Review of antibody Fv candidates against ubiquinol cytochrome c reductase subunit 6 (Ectocarpus)

Target, ubiquinol cytochrome c reductase subunit 6: MDDDEPVDPLTGIRATCGETTACSATMSEYKACVERVTSKGFGTCEPWFFDYISCVDKCAAPKIMKATK
Starting antibody, VH and VL: VH: EVQLQQSGPELVKPGASVKMSCKASGYTFTDGIMHWNKQSHGKSLEWIGYIFPLFGNTGYNHKFKGKATLTVDKSSSTAYMDVRTLTSEDSAVYYCGRNTKKSGDYWGQGTTLTVSS VL: DVLMTQTPLSLPVSLGDQASISCRSSQTLLYSKGYTYLEWYLQKPGQSPKLLIYKASNRASGVPDRFSGSGSGTDFTLKISRVEAEDLGVYYCFQRGHAPYTFGGGTKLEIK

This is the structural model for those sequences.
């Protein structure tokens, strides 16, 4: 059984970017927010989630441009 | 371009359930947050809840806990809302909306639900 | 729950007028990271709501500069410097800083 998933260079690029030190740190802050909100019973983690997404976007943008030539 | 395409209108009887869909395109589905809102005829909007497609976690307005269930299918970039034990109070237009760091910049066209005897 | 109170409920105008719509929250909307999670939407008849302003004062993409949002804490204002026919409809403020997220009751902008 080979890899059944199609290869999508944008998916791979974004996954790699998510694993960088900088973006892993933003993901850790998001997960910490989720724990706080679950414990308190109120609040929102959208700003921390979007910090992670912004980090991935910043890392991925130049790589995606090269991959689409 | 970003699009949120919602499923068509529903006419159902009280006591039934309905599952409506919101198909996303033009962006990476797991990068945003999907929100659902209800608007009864001639009234303001009520926020139902959110789902984070990346993780599947949800948050609900307490008024809709037990009434609405939010899910996603990442492979089809589609969000779903199941509304159960329908009454006439559930008749409304239901909107899905994407939330990003620039807030709720795209909304679906709405799904009209009519619950009638 | 955070109560969002809009005034007026109906705002009759002539085309070309300045319009001002108020939104007051029952508690502060300044949350984590220093953002104010207050939004303004316009809903025209038969359409879904369209984002005009996010984070109290930022215009969404494609929104004309005659729209401006201001305010902080609990008191917020949407201004339209010169009303055009396409601006008619119902305006909603919305907070998303404290779950459950809540909308104002709406302000109908209409021709007098």
């Amino acid at each position: 059984m080979d890899d059944d998933e199609p290869v999508d260079p944008l998916t791979g690029i974004r996954a790699t970017c998510g694993e960088t030190t900088a973006c892993s740190a933003t993901m850790s802050e998001y997960k910490a927010c989720v724990e706080r909100v679950t414990s308190k019973g109120f609040g929102t983690c959208e700003p921390w989630f979007f910090d992670y997404i912004s980090c991935v976007d910043k890392c991925a943008a130049p790589k995606i441009m090269k991959a689409t030539k | 371009e970003v699009q949120l395409q919602q499923s068509g209108p529903e006419l159902v009887k009280p006591g039934a359930s309905v599952k409506m869909s919101c198909k996303a395109s033009g962006y990476t589905f797991t990068d945003g947050i999907m929100h659902w809102n209800k608007q009864s005829h001639g009234k303001s909007l009520e926020w139902i809840g959110y789902i984070f497609p990346l993780f599947g976690n949800t948050g609900y307005n307490h008024k809709f806990k037990g009434k609405a269930t939010l899910t996603v299918d990442k492979s089809s970039s589609t969000a779903y809302m199941d509304v159960r034990t329908l009454t006439s109070e559930d008749s409304a237009v239901y909107y899905c909306g994407r939330n990003t760091k620039k807030s709720g910049d795209y909304w679906g066209q709405g799904t009209t639900l009519t619950v009638s005897s | 729950d955070v109560l969002m109170t809009q005034t007026p409920l109906s705002l009759p105008v002539s085309l070309g007028d300045q319009a001002s719509i108020s939104c007051r929250s029952s508690q502060t909307l300044l949350y984590s990271k220093g953002y104010t999670y207050l939004e303004w939407y316009l809903q025209k008849p038969g359409q879904s709501p369209k984002l005009l302003i996010y984070k109290a004062s930022n215009r969404a993409s494609g929104v004309p500069d005659r729209f401006s949002g201001s305010g902080s804490g609990t008191d917020f204002t949407l201004k339209i410097s010169r009303v055009e026919a396409e601006d008619l409809g119902v305006y909603y403020c919305f907070q998303r800083g404290h779950a459950p997220y809540t909308f104002g009751g709406g302000t109908k902008l209409e021709i007098k």

All structures and binding outcomes below were computed; none was measured. Residues are numbered sequentially along each chain; H: and L: mark the binder's chains, and residues without a prefix belong to the target.

1. The first candidate carried H:p.Asn57Asp + H:p.Asn99Ser. It was expected to be a far stronger binder than the starting antibody and became the working design. In CDR-H2, H:Asn57 had made only slight contact with Tyr30; H:Asp57 hydrogen-bonded to Tyr30, formed a salt bridge with Lys31 and packed against Val34. In CDR-H3, H:Ser99 kept the hydrogen bond to Glu46 that H:Asn99 had made. The new charge pairing with Lys31 probably contributed, though the two changes were not separated.

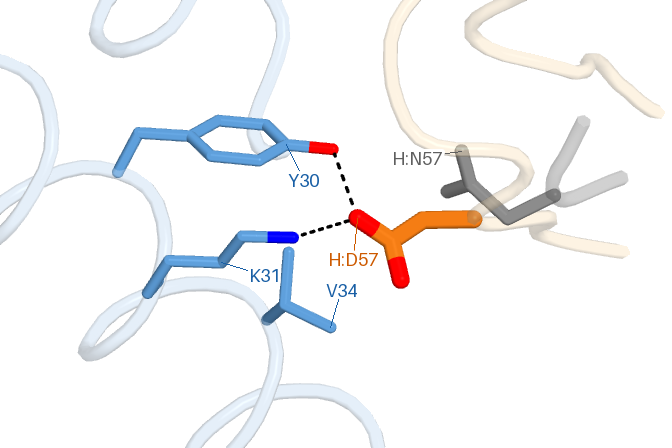
H:p.Asn57Asp with target Tyr30, Lys31 and Val34; the old side chain is gray, the new one orange and the target's residues blue. Here and below, any dashes link polar atoms that lie close in one sampled model; the text counts only contacts that most of the models share.

2. Next came H:p.Ile33Val + H:p.Ser99Leu. This pair was superior by the score and was carried forward. In CDR-H1, H:Val33 still packed on Phe49 and Phe50 but lost its predecessor's contact with Glu46. H:Leu99 lay against Glu46, where H:Ser99 had hydrogen-bonded to it. A hydrogen bond from H:His35 to Glu46 also disappeared. On paper more polar contact was lost than gained, so the contacts do not explain the improvement.

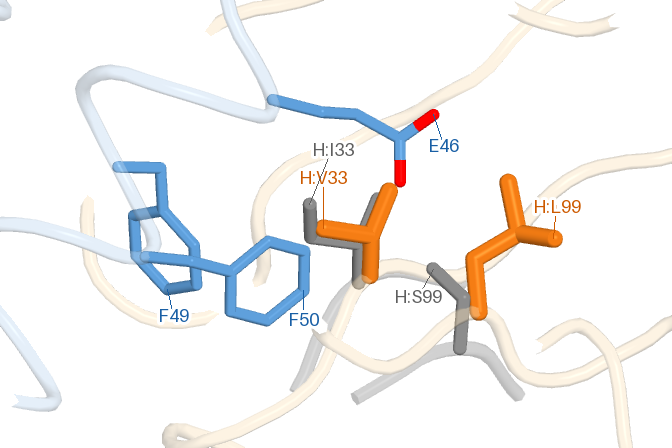
H:p.Ile33Val and H:p.Ser99Leu with target Glu46, Phe49 and Phe50.

3. The third candidate paired two CDR-H2 changes, H:p.Phe55Val + H:p.Asp57Ile. By the model it was much less likely to bind, and the working design stayed as it was. H:Phe55 had packed on Met27, Tyr30, Phe49 and Tyr52; H:Val55 kept only Tyr30. H:Ile57 still packed on Tyr30 and Val34 but could not replace the hydrogen bond to Tyr30. The smaller side chain at 55 and the lost polarity at 57 may both have hurt.

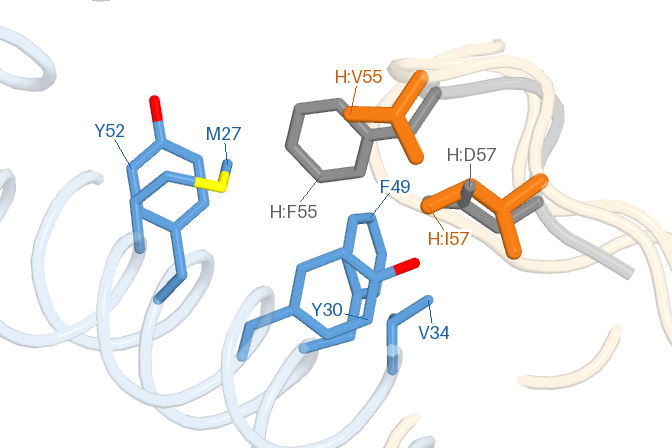
H:p.Phe55Val and H:p.Asp57Ile with target Met27, Tyr30, Val34, Phe49 and Tyr52.

4. H:p.Tyr50Arg + L:p.Ala99Tyr changed one residue on each chain. The candidate was far inferior by the score and was set aside. In CDR-H2, H:Tyr50 had packed on Thr44 and Glu46 and hydrogen-bonded to the backbone of Cys45; H:Arg50 kept only slight contact with Glu46. In CDR-L3, L:Tyr99 gained contacts with Thr44, including a hydrogen bond, and its backbone bonded to that of Gly43. Those gains evidently did not make up for the whole, and the loss of the aromatic ring at H:50 is a plausible reason.

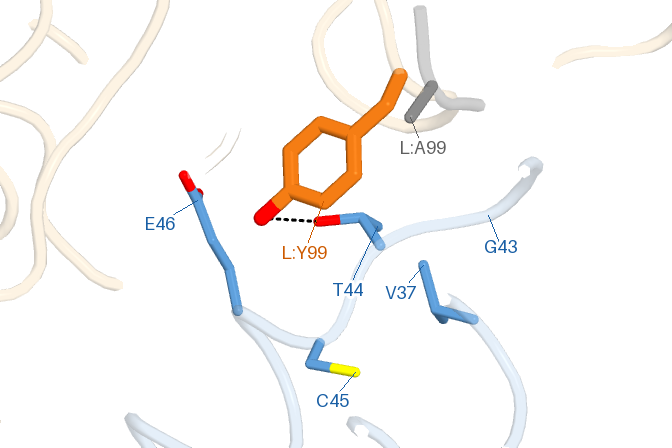
L:p.Ala99Tyr with target Val37, Gly43, Thr44, Cys45 and Glu46.

5. H:p.Phe55Leu + H:p.Asp57Gly returned to the same two CDR-H2 positions. It was predicted to diminish binding greatly, so the working design was kept. H:Leu55 packed on Met27, Tyr30 and Lys31 but no longer reached Phe49 or Tyr52. H:Gly57 was left with a slight contact to Tyr30 in place of the hydrogen bond and the packing on Val34. Glycine has no side chain with which to replace them, which probably mattered.

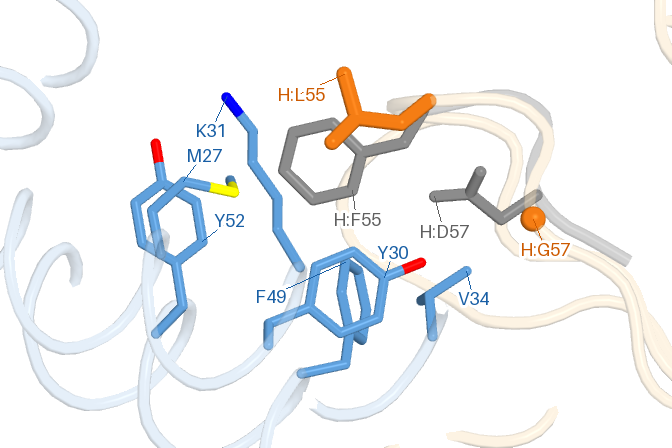
H:p.Phe55Leu and H:p.Asp57Gly with target Met27, Tyr30, Lys31, Val34, Phe49 and Tyr52.

6. The candidate with H:p.Phe52Tyr + H:p.Lys101Asn was expected to be a weaker binder, and neither change was retained. H:Phe52, in CDR-H2, had packed on Tyr30, Cys45, Glu46 and Phe49. H:Tyr52 kept Tyr30 and Phe49 and hydrogen-bonded to the backbone of Glu46, but nearby H:Tyr50 lost its backbone bond to Cys45 and its packing on Glu46. H:Asn101, in CDR-H3, still touched Phe50. The added hydroxyl may have disturbed its neighbors, though the asparagine could also be responsible.

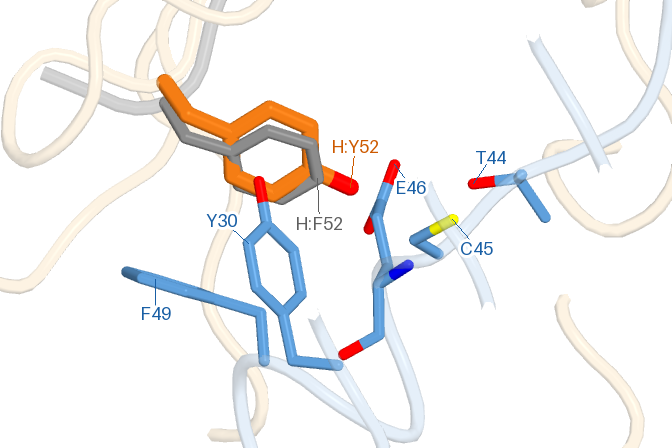
H:p.Phe52Tyr with target Tyr30, Thr44, Cys45, Glu46 and Phe49.

7. H:p.Phe55Ser + L:p.Ala99Thr followed. The model rated this candidate more likely to bind, and it became the working design. H:Ser55 gave up the broad packing of H:Phe55 on Met27, Tyr30, Phe49 and Tyr52 for one hydrogen bond to Tyr30. L:Thr99 kept the packing on Gly43, added Thr44 and hydrogen-bonded to the backbone of Gly43. Polar side chains able to hydrogen-bond may suit both spots, but the pair does not show which change helped.

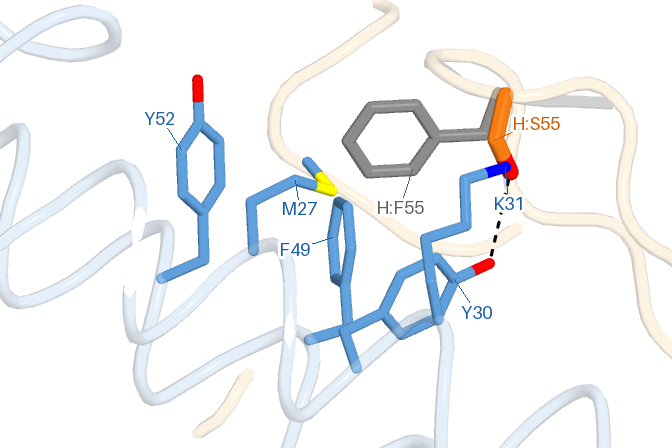
H:p.Phe55Ser with target Met27, Tyr30, Lys31, Phe49 and Tyr52.

8. Two neighbors in CDR-H3 changed in H:p.Leu99Ser + H:p.Thr100Ser. The score was essentially level, and the working design was left unchanged. H:Ser99 exchanged the packing of H:Leu99 on Glu46 for a hydrogen bond to the same residue, and H:His35 regained its own bond to Glu46. Position H:100 made only slight contact with Phe50 either way. Packing and hydrogen bonding at Glu46 may be roughly interchangeable here.

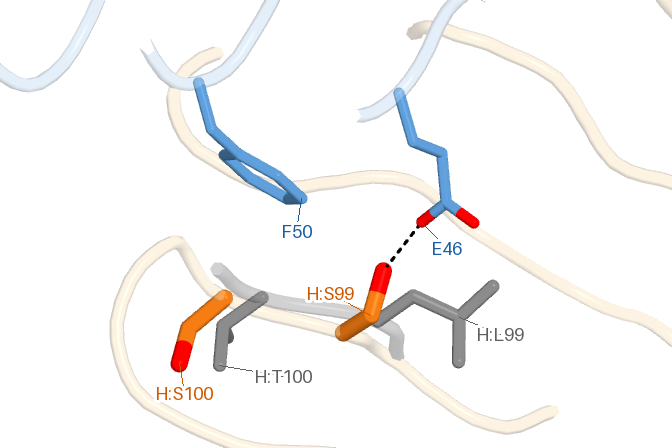
H:p.Leu99Ser and H:p.Thr100Ser with target Glu46 and Phe50.

9. H:p.Ser55Ala + L:p.Thr99Gln altered the two positions changed in the seventh candidate. It was far less likely to bind, by the model, and was dropped. H:Ala55 lost the hydrogen bond to Tyr30 and kept only a slight contact with Lys31. L:Gln99 still packed on Gly43, now with a backbone-to-backbone hydrogen bond, but lost Thr44. Alanine lacks the hydroxyl that serine offers, a likely part of the loss.

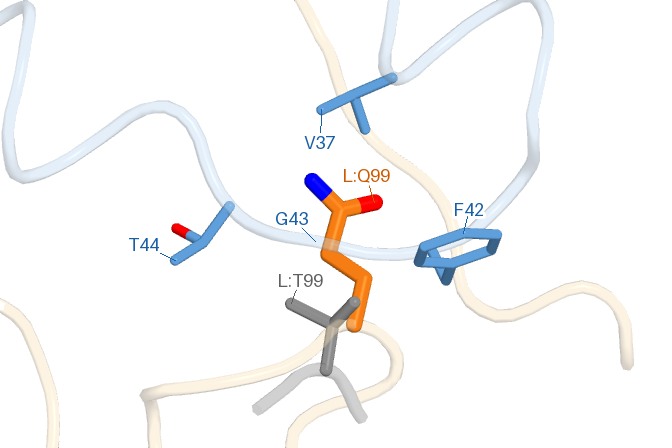
L:p.Thr99Gln with target Val37, Phe42, Gly43 and Thr44.

10. With H:p.Val33Ile + H:p.Asp57Asn, both positions returned to their starting residues. The result was a far weaker predicted binder, and the working design stood. H:Ile33 regained packing on Glu46 while keeping Phe49 and Phe50. H:Asn57 packed on Val34 but lost the hydrogen bond to Tyr30 and the salt bridge with Lys31. Asparagine carries no charge to pair with Lys31, which probably counted against it.

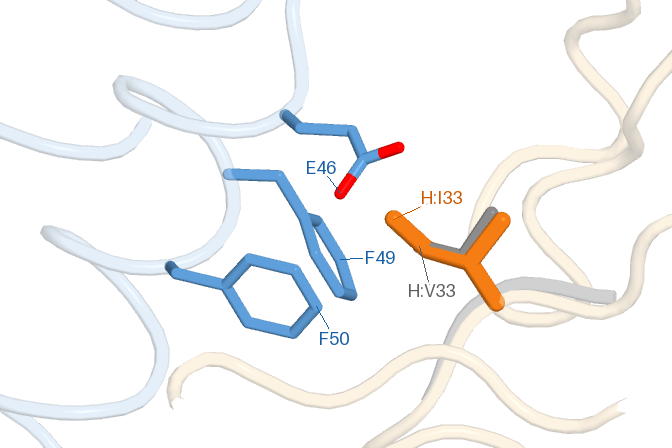
H:p.Val33Ile with target Glu46, Phe49 and Phe50.

11. H:p.Leu54Asp + H:p.Lys101Tyr was far inferior by the score and was not adopted. H:Leu54, in CDR-H2, had packed on Phe49 and Tyr52; H:Asp54 held no lasting contact with the target. H:Tyr101 packed on Phe50, Ile53 and Ser54 but lost the hydrogen bond to Ser54. The binder also shifted on the target, and H:Asp31 lost its salt bridge with Arg14. A charged side chain is a poor match for the aromatic pair that leucine had covered.

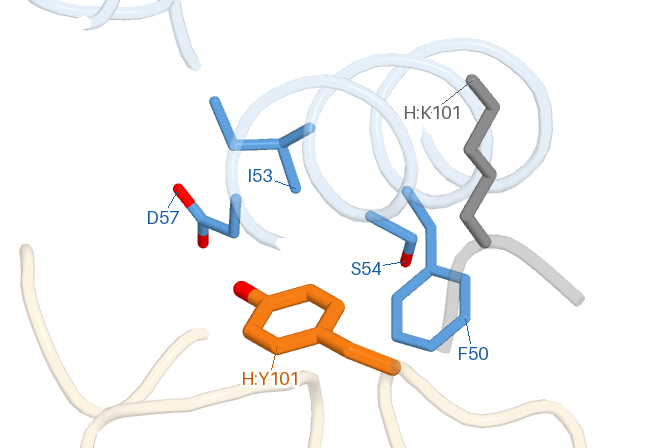
H:p.Lys101Tyr with target Phe50, Ile53, Ser54 and Asp57, the old binder laid onto the new pose.

12. H:p.Ser55Val + H:p.Leu99Asn was predicted to diminish binding, and the working design remained in place. H:Val55 packed on Tyr30 instead of hydrogen-bonding to it. H:Asn99 hydrogen-bonded to Glu46 and packed on Phe50, while H:Lys101 gained a salt bridge with Asp57 of the target. Several contacts were therefore gained, and the list does not account for the drop, although the lost polarity at H:55 may have played a part.

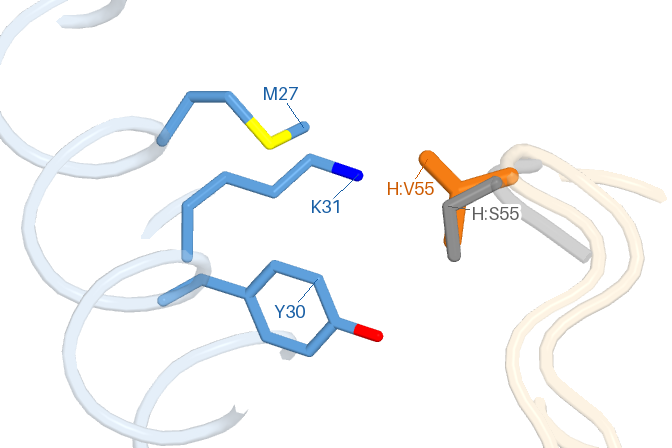
H:p.Ser55Val with target Met27, Tyr30 and Lys31.

13. H:p.Leu99Met + L:p.Arg96Lys was expected to be a much weaker binder and went no further. H:Met99 lost the packing on Glu46 and made only slight contact with Phe50. L:Lys96, in CDR-L3, kept the salt bridge with Glu46. Elsewhere, H:Tyr50 lost both its backbone bond to Cys45 and its packing on Glu46. Since the charge at L:96 was preserved, the cause may lie with the methionine or these knock-on losses, but the changes were not tested apart.

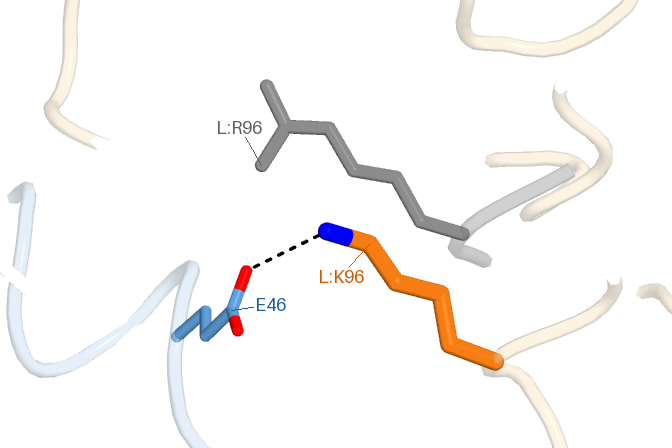
L:p.Arg96Lys with target Glu46.

14. H:p.Tyr50Asp + H:p.Ser55Arg was inferior by the score, so neither change was kept. H:Asp50 hydrogen-bonded to Thr44 but sat near the like-charged Glu46, having lost the tyrosine's bond to the Cys45 backbone. H:Arg55 packed on Met27 and Lys31, also close to a like charge, and the salt bridge between H:Asp57 and Lys31 vanished. Repulsion at both positions is a reasonable inference.

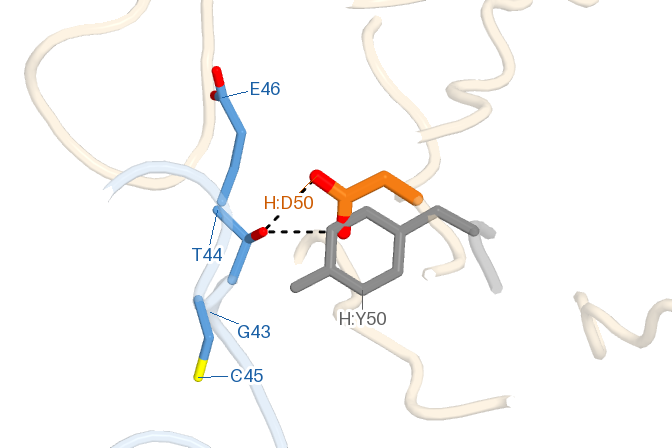
H:p.Tyr50Asp with target Gly43, Thr44, Cys45 and Glu46.

15. H:p.Asp57Asn + H:p.Lys101Gly was much less likely to bind, by the model, and was rejected. The binder settled in a different pose, in which neither H:Asn57 nor H:Gly101 held a lasting contact. Gone were the bonds of H:Asp57 to Tyr30 and Lys31, and those of H:Lys101 to Phe50 and Ser54. Removing two charged side chains at once may have loosened the original placement.

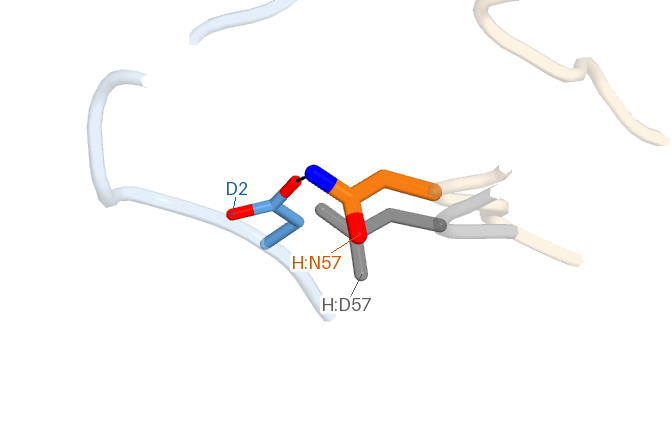
H:p.Asp57Asn with target Asp2, the old binder laid onto the new pose.

16. H:p.Phe52Leu + H:p.Ser55Arg was predicted to weaken binding greatly, and the working design was retained. H:Leu52 packed on Tyr30 and Phe49 but lost Cys45 and Glu46. H:Arg55 packed on Met27, Tyr30 and Lys31, again near the like charge of Lys31, and H:Asp57 again lost its salt bridge there. The smaller, non-aromatic side chain and the misplaced charge may each have contributed.

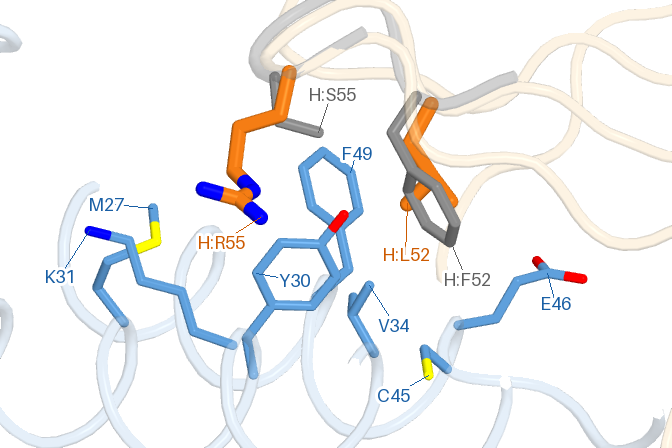
H:p.Phe52Leu and H:p.Ser55Arg with target Met27, Tyr30, Lys31, Val34, Cys45, Glu46 and Phe49.

The best design overall was the seventh candidate, predicted to bind far better than the starting antibody.

Final design, VH and VL: VH: EVQLQQSGPELVKPGASVKMSCKASGYTFTDGVMHWNKQSHGKSLEWIGYIFPLSGDTGYNHKFKGKATLTVDKSSSTAYMDVRTLTSEDSAVYYCGRLTKKSGDYWGQGTTLTVSS VL: DVLMTQTPLSLPVSLGDQASISCRSSQTLLYSKGYTYLEWYLQKPGQSPKLLIYKASNRASGVPDRFSGSGSGTDFTLKISRVEAEDLGVYYCFQRGHTPYTFGGGTKLEIK

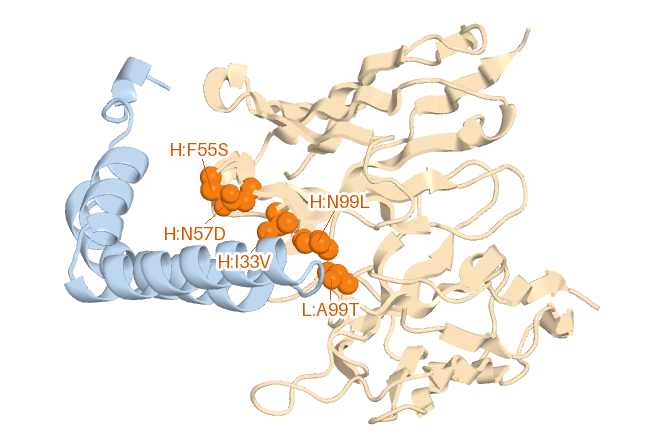
The whole final complex, target pale blue and binder pale orange, with side chains that differ from the start as orange spheres.

For this target, the predictions favor an acid at H:57, facing Tyr30 and Lys31: every candidate that replaced it fell far behind, though always alongside another change. At H:55 they favor serine; alanine, valine and arginine all accompanied losses, and a positive charge beside Lys31 looks best avoided. Aromatic residues suit H:50, beside Cys45 and Glu46, and H:52, where phenylalanine fared better than tyrosine or leucine. H:Leu54 supplies greasy packing on Phe49 and Tyr52, and an acid there is a poor choice. Lysine at H:101, near Phe50 and Ser54, is worth keeping. Facing Glu46, H:99 appears to accept leucine or serine, while asparagine and methionine came with losses. Valine at H:33 and threonine at L:99 are reasonable choices, and arginine at L:96 is best left alone. Because every candidate combined two changes, each of these preferences remains provisional until the changes are tried singly.